Biochemist: The target is a bacterial addiction module antidote protein of the HigA family.

Target sequence: MARTPVHPGEILKDELAEMGVNAAQLARYIKVPNNRLYQILDGRRAITADTALRLGKWFGMSAAFWLNLQNSYELRMAEKAIGKEIQAIPTRSRDELRKVSPE

Starting binder sequence: MSEREKKIDKIIEDLSNEFKKQGLDVESPRVQRVLAGLRNIIRDAFKSKTEKEIEALVNSEVEQLLELKGRR

Modelled complex:
């Protein structure tokens, strides 16, 4: 029974542990500051397109894998935080937005 | 359970079975976290994509996951 959305940093942390690669080593391999990677692995920082491209190159896979996980995480977190507020926003109606006299 | 959730459950079940065939321990937290992430991606895709687009997305994500987990 899943409660907390999975941050992509948790998945990355699992794979690094499996490979025996620590955060500082990965940061050197993909040429990013150590603190950026520490924060990602700790779930405190988003994987941006820049980082996703670097991870994709290093893992030999698509950057989109990481970005899709990040986007889904962010949508899930936002739905939890403001879902009721979003439901109050009306959905547009094309007919209502363009009231123009036929003449 | 909605029809969408039933479809999502079937997709995740098929993925879990494929991972098991590849020798992954599907009960491990490592695999369960990946499956949870994929479930959410697929759930979000159902909100805006056709079934054909979802099938393509799933196939692509499976290929990426096998690459991430496997080293042949």
């Amino acid at each position: 029974m899943a409660r907390t959305p999975v941050h992509p940093g948790e998945i990355l942390k699992d794979e690094l542990a499996e490979m025996g690669v620590n955060a500082a080593q990965l940061a050197r391999y993909i040429k990013v500051p150590n603190n950026r990677l520490y924060q990602i692995l700790d779930g405190r920082r988003a994987i941006t397109a820049d980082t996703a491209l670097r991870l994709g190159k290093w893992f030999g896979m698509s950057a989109a894998f990481w970005l899709n996980l990040q986007n889904s995480y962010e949508l899930r977190m936002a739905e939890k935080a403001i879902g009721k507020e979003i439901q109050a926003i009306p959905t547009r109606s094309r007919d209502e937005l363009r009231k123009v006299s036929p003449e | 359970m909605s029809e969408r959730e039933k479809k999502i459950d079937k997709i995740i079940e098929d993925l879990s079975n494929e991972f098991k065939k590849q020798g992954l321990d599907v009960e491990s937290p490592r695999v369960q976290r990946v499956l949870a992430g994929l479930r959410n991606i697929i759930r979000d895709a159902f909100k805006s994509k056709t079934e054909k687009e979802i099938e393509a997305l799933v196939n692509s994500e499976v290929e990426q996951l096998l690459e991430l987990k496997g080293r042949r």

Structural biologist: All the structures and binding outcomes we discuss are computed predictions, not measurements.

Biochemist: What does V34F do in the binder's second helix?

Structural biologist: That candidate is expected to be a weaker binder than the start, which remains the working design. Val34 rests against the target's Ile11. Phenylalanine may be too bulky there, though no reliable pose emerges to show it.

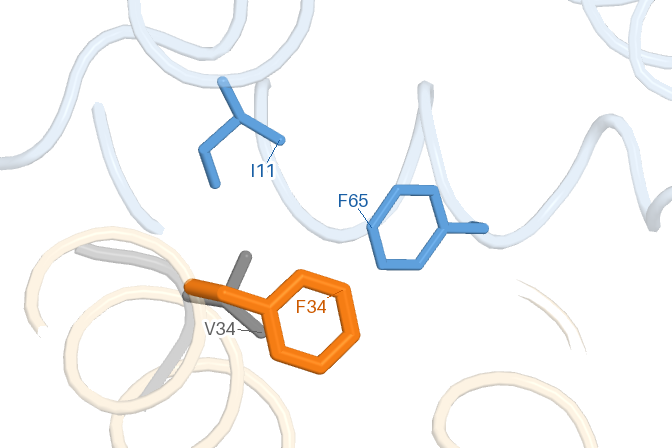
V34F beside target Ile11 and Phe65, with the old side chain in gray, the new one in orange and target residues in blue. The close-ups each come from a single predicted structure, whose polar contacts are dashed; the text goes by what most predictions agree on, which may be fewer bonds.

Biochemist: And I41L in helix 2 with L68H in helix 3?

Structural biologist: A much weaker binder is expected, with no dependable placement. Ile41 touches target Asn68 and Leu69, while the binder's Leu68 nestles among target Glu15, Phe59, Met61, Phe65 and Trp66. Polar histidine probably suits that largely hydrophobic patch poorly, but either swap could be responsible.

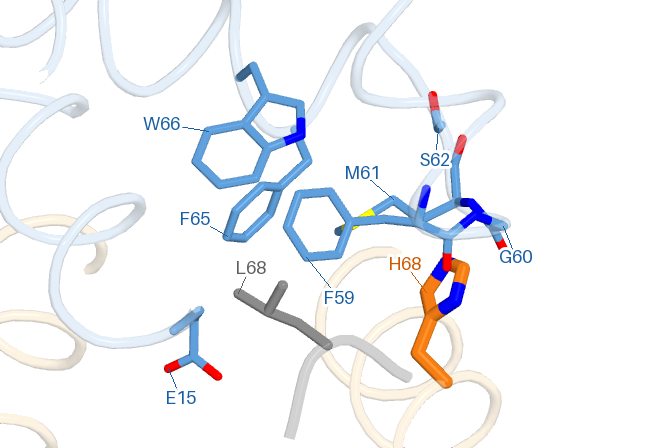
L68H overlaid on the earlier pose, with target Glu15, Phe59, Met61, Phe65 and Trp66.

Biochemist: How about E61R, in helix 3?

Structural biologist: It is expected to bind more weakly. Glu61 hydrogen-bonds to the target's Asn68. Arginine's position is uncertain, but replacing an acceptor with a longer, positive donor could break that bond.

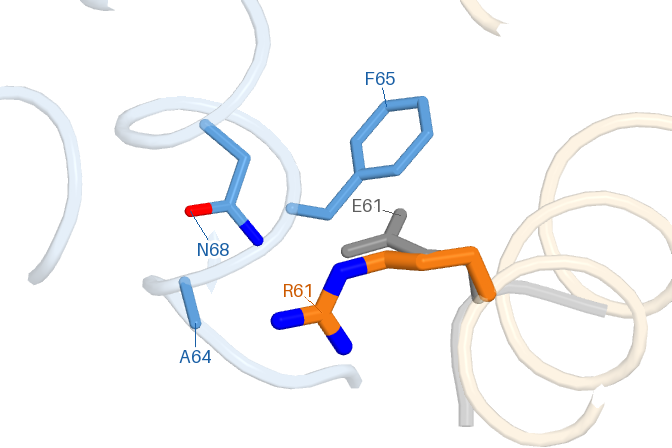
E61R near target Ala64, Phe65 and Asn68.

Biochemist: What happens with D44F, in helix 2?

Structural biologist: The prediction is a far weaker binder. Asp44 makes a hydrogen bond to target Ser72 and a salt bridge to Arg76. Phenylalanine's ring can supply neither, which may be why no convincing complex appears.

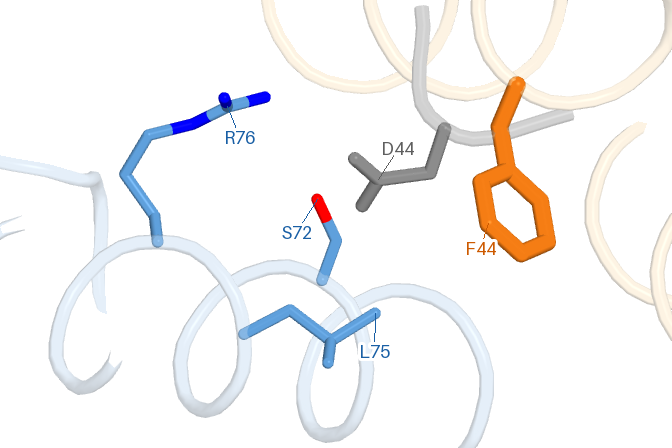
D44F superimposed on the earlier pose, beside target Ser72, Leu75 and Arg76.

Biochemist: How does K69R fare, in helix 3?

Structural biologist: Weaker binding is expected. Lys69 lies against the target's Glu15 and forms a salt bridge with it. Arginine keeps the charge, and without a trustworthy pose the contacts don't explain the loss.

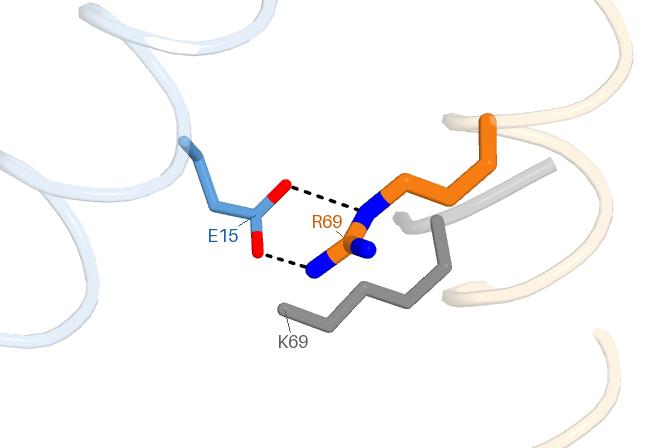
K69R next to target Glu15.

Biochemist: And K47Y, in helix 2?

Structural biologist: This too is expected to be a weaker binder. Lys47 pairs with target Glu79, although it also sits near the positive Arg76. Tyrosine cannot be placed with confidence, but losing the salt bridge may cost more than easing the repulsion gains.

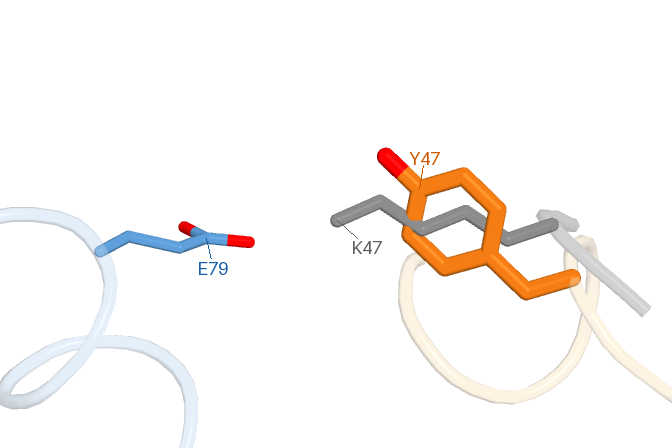
K47Y alongside target Glu79.

Biochemist: What about Q64D, in helix 3?

Structural biologist: It is expected to be a stronger binder and becomes the working design. Gln64 contacts target Met61, Ser62 and Phe65, hydrogen-bonding to the Ser62 backbone. Asp64 keeps that bond and the packing against Met61 and Phe65, and adds a bond to the serine's side chain. A short carboxylate seems well suited to engaging both parts of the serine. Elsewhere, binder Arg33 gains a salt bridge to target Glu10, and binder Asn40 a backbone hydrogen bond to Arg76.

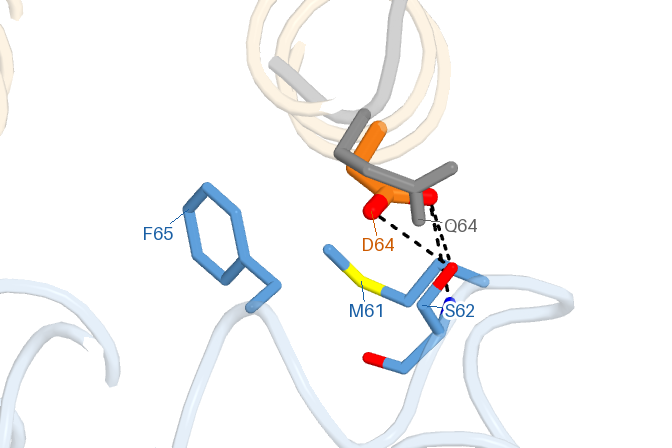
Q64D with target Met61, Ser62 and Phe65.

Biochemist: On that background, what do V34I and I41L do together in helix 2?

Structural biologist: They give what is expected to be a much weaker binder, with its placement unresolved. Val34 meets target Ile11, and Ile41 meets Asn68 and Leu69. Both swaps preserve hydrophobicity, so shape presumably matters. I41L also appears in the earlier pair, but it is never tested alone.

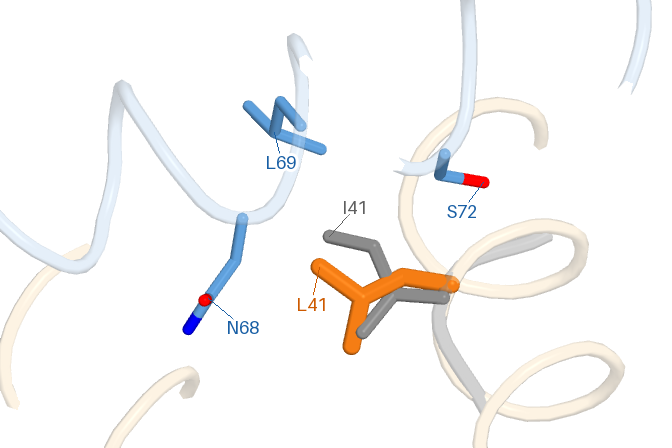
I41L near target Asn68, Leu69 and Ser72.

Biochemist: And L65D, in helix 3?

Structural biologist: Predicted binding is far weaker. The binder's Leu65 leans on the target's Phe65. There is no reliable structure with aspartate, but holding a charge against an aromatic ring, partly away from water, is probably costly.

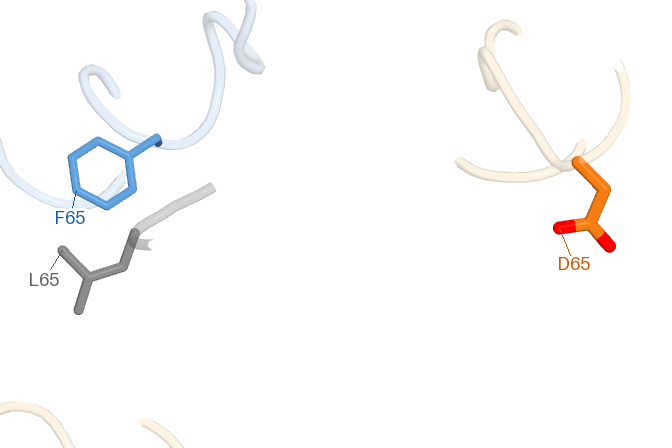
L65D laid over the earlier pose, beside target Phe65.

Biochemist: What comes of R30N in helix 2 with R72P at the binder's tail?

Structural biologist: Expect a much weaker binder, with no well-defined pose. Arg30 lies along target Asp14 and Glu18 and forms a salt bridge with Glu15, whereas Arg72 has no lasting contact. Removing a positive charge from that acidic patch is the likelier cause, though this pair cannot separate the effects.

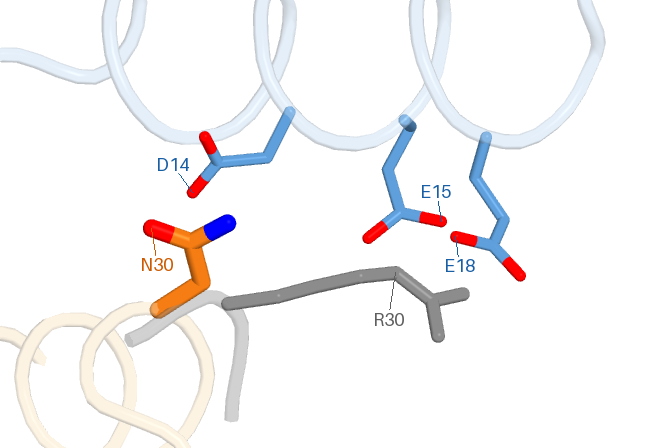
R30N overlaid on the earlier pose, with target Asp14, Glu15 and Glu18.

Biochemist: Back at position 44, how does D44R do?

Structural biologist: It is expected to be a far weaker binder. Asp44 engages target Ser72 and Arg76, and arginine, although not reliably placed, would bring like charges together. Taken with D44F, this suggests the small acidic side chain itself matters.

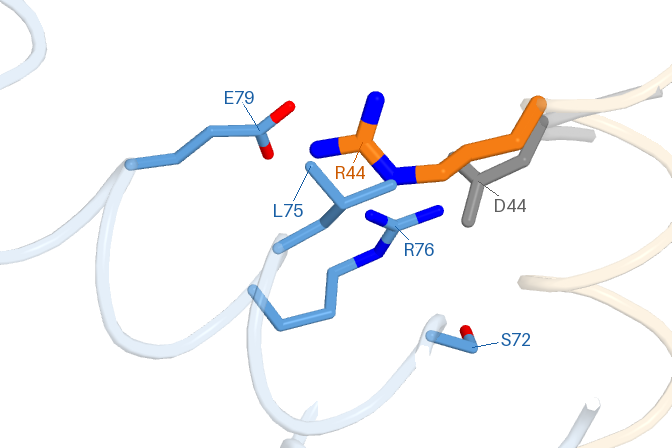
D44R set onto the earlier pose, among target Ser72, Leu75, Arg76 and Glu79.

Biochemist: And R30I on its own?

Structural biologist: Again, much weaker binding is predicted, and the docking is uncertain. Isoleucine offers hydrophobic surface but cannot replace Arg30's salt bridge to target Glu15. Both replacements here fit a preference for a long, positive side chain.

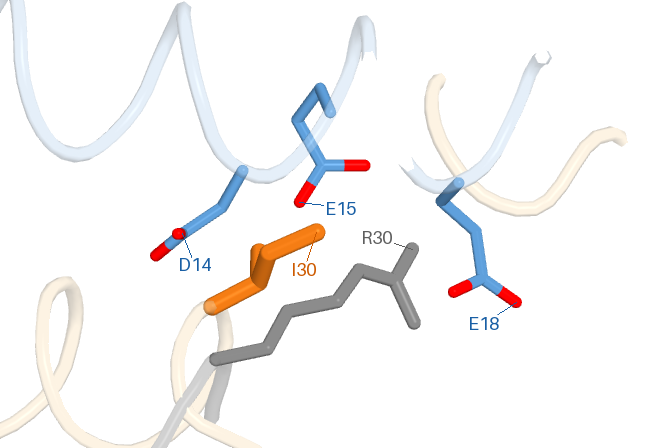
R30I superimposed on the earlier pose, near target Asp14, Glu15 and Glu18.

Biochemist: What does E67K do, in helix 3?

Structural biologist: A stronger binder is expected, so the swap joins Q64D in the working design. Glu67 only grazes target Phe59, Gly60 and Met61, while Lys67 settles against Met61, perhaps because its longer hydrocarbon stem suits methionine. Farther away, binder Glu5 gains a salt bridge to target Arg3. The target's Arg76 loses its backbone hydrogen bond from binder Asn40, but also its unfavorable closeness to binder Arg43, so the benefit may not be entirely local.

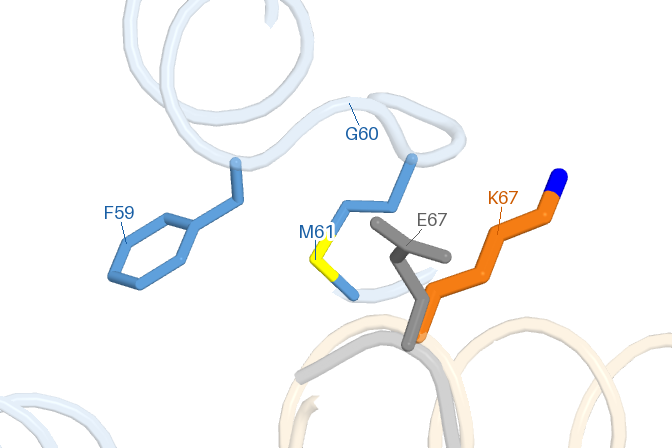
E67K beside target Phe59, Gly60 and Met61.

Biochemist: How about K47P?

Structural biologist: That candidate is expected to be a weaker binder. Lys47's salt bridge to target Glu79 disappears, and proline makes no persistent contact. Binder Glu5 also loses its bridge to target Arg3, and binder Asn40 its hydrogen bond to the Thr4 backbone. Proline may disturb helix 2, but the missing charge is what this swap shares with K47Y.

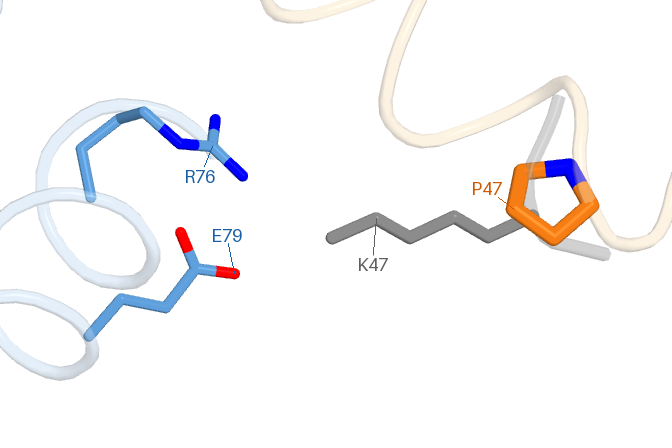
K47P with target Arg76 and Glu79.

Biochemist: And R43E, a turn earlier in that helix?

Structural biologist: This one is expected to bind more strongly, and it is carried into the working design. Arg43 presses against the target's Arg3, positive against positive. Glu43 keeps the packing and forms salt bridges with both Arg3 and Arg76, apparently turning repulsion into attraction. Binder Asn40 also gains hydrogen bonds to Arg76, and binder Lys47 no longer crowds that arginine.

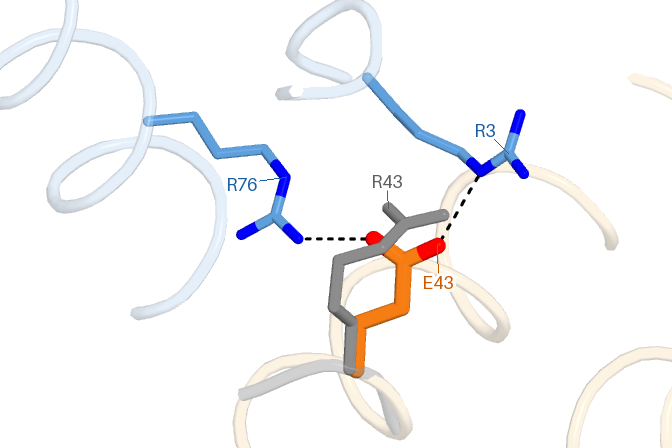
R43E near target Arg3 and Arg76.

Biochemist: What about R39E, also in helix 2?

Structural biologist: Expected binding is essentially unchanged, so the working design keeps Arg39. That arginine has no consistent target contact in this comparison, and Glu39 merely brushes target Ala2. The position may be too peripheral for charge reversal to matter.

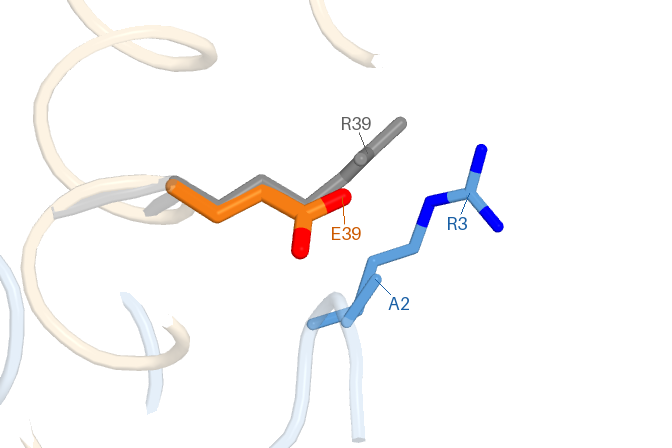
R39E alongside target Ala2 and Arg3.

Biochemist: And L15I in helix 1 with L65T in helix 3?

Structural biologist: The candidate is expected to be a stronger binder, and both swaps are kept. Neither leucine nor isoleucine at binder position 15 holds a contact with the target. Thr65 only skims target Phe65, where Leu65 packs against it, and binder Lys69 loses its packing against Glu15. These contacts don't account for the gain, and neither swap can take the credit alone. Still, a small neutral residue appears acceptable at position 65 in this combination, in contrast to the charged aspartate earlier.

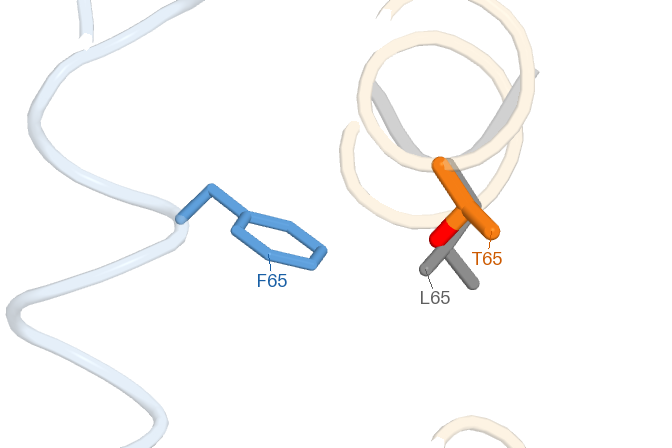
L65T next to target Phe65.

Biochemist: Which design comes out best overall?

Structural biologist: The one carrying L15I, R43E, Q64D, L65T and E67K. It is expected to be a far stronger binder than the start, and its interface is predicted with confidence.

Its sequence is: MSEREKKIDKIIEDISNEFKKQGLDVESPRVQRVLAGLRNIIEDAFKSKTEKEIEALVNSEVEDTLKLKGRR

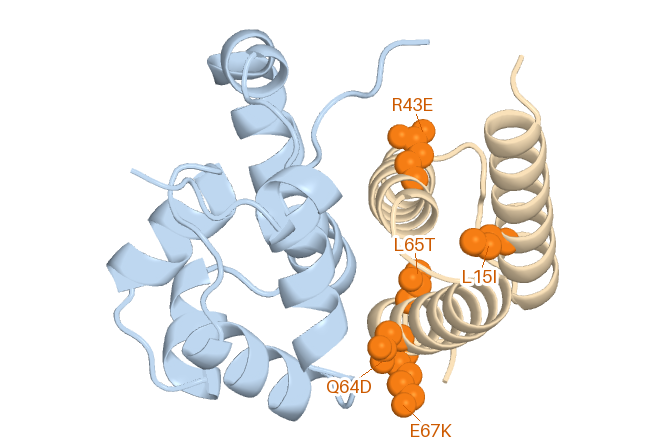
The whole final complex, with the target in pale blue, the binder in pale orange and side chains that differ from the start as orange spheres.

Biochemist: So what does this target want from a binder?

Structural biologist: Along helix 2, the predictions favor matched charges: Arg30 and Arg33 facing the target's acidic stretch around Asp14, Glu15 and Glu18, Glu43 between target Arg3 and Arg76, Asp44 at Ser72 and Arg76, and Lys47 opposite Glu79. Between these, binder Asn40 supplies hydrogen bonds, while Val34 and Ile41 provide branched hydrophobic packing.

Along helix 3, they favor Leu68 in the target's aromatic patch, Glu61 bonding to Asn68, a short acid at position 64 for Ser62, and lysines at 67 and 69 for Met61 and Glu15.

They argue against a bulky ring at binder position 34, aspartate at 65, and removing or reversing the charges at 30, 44, 47 and 61. Even conservative swaps, such as K69R or V34I with I41L, weaken predicted binding, so side-chain shape seems to count alongside charge.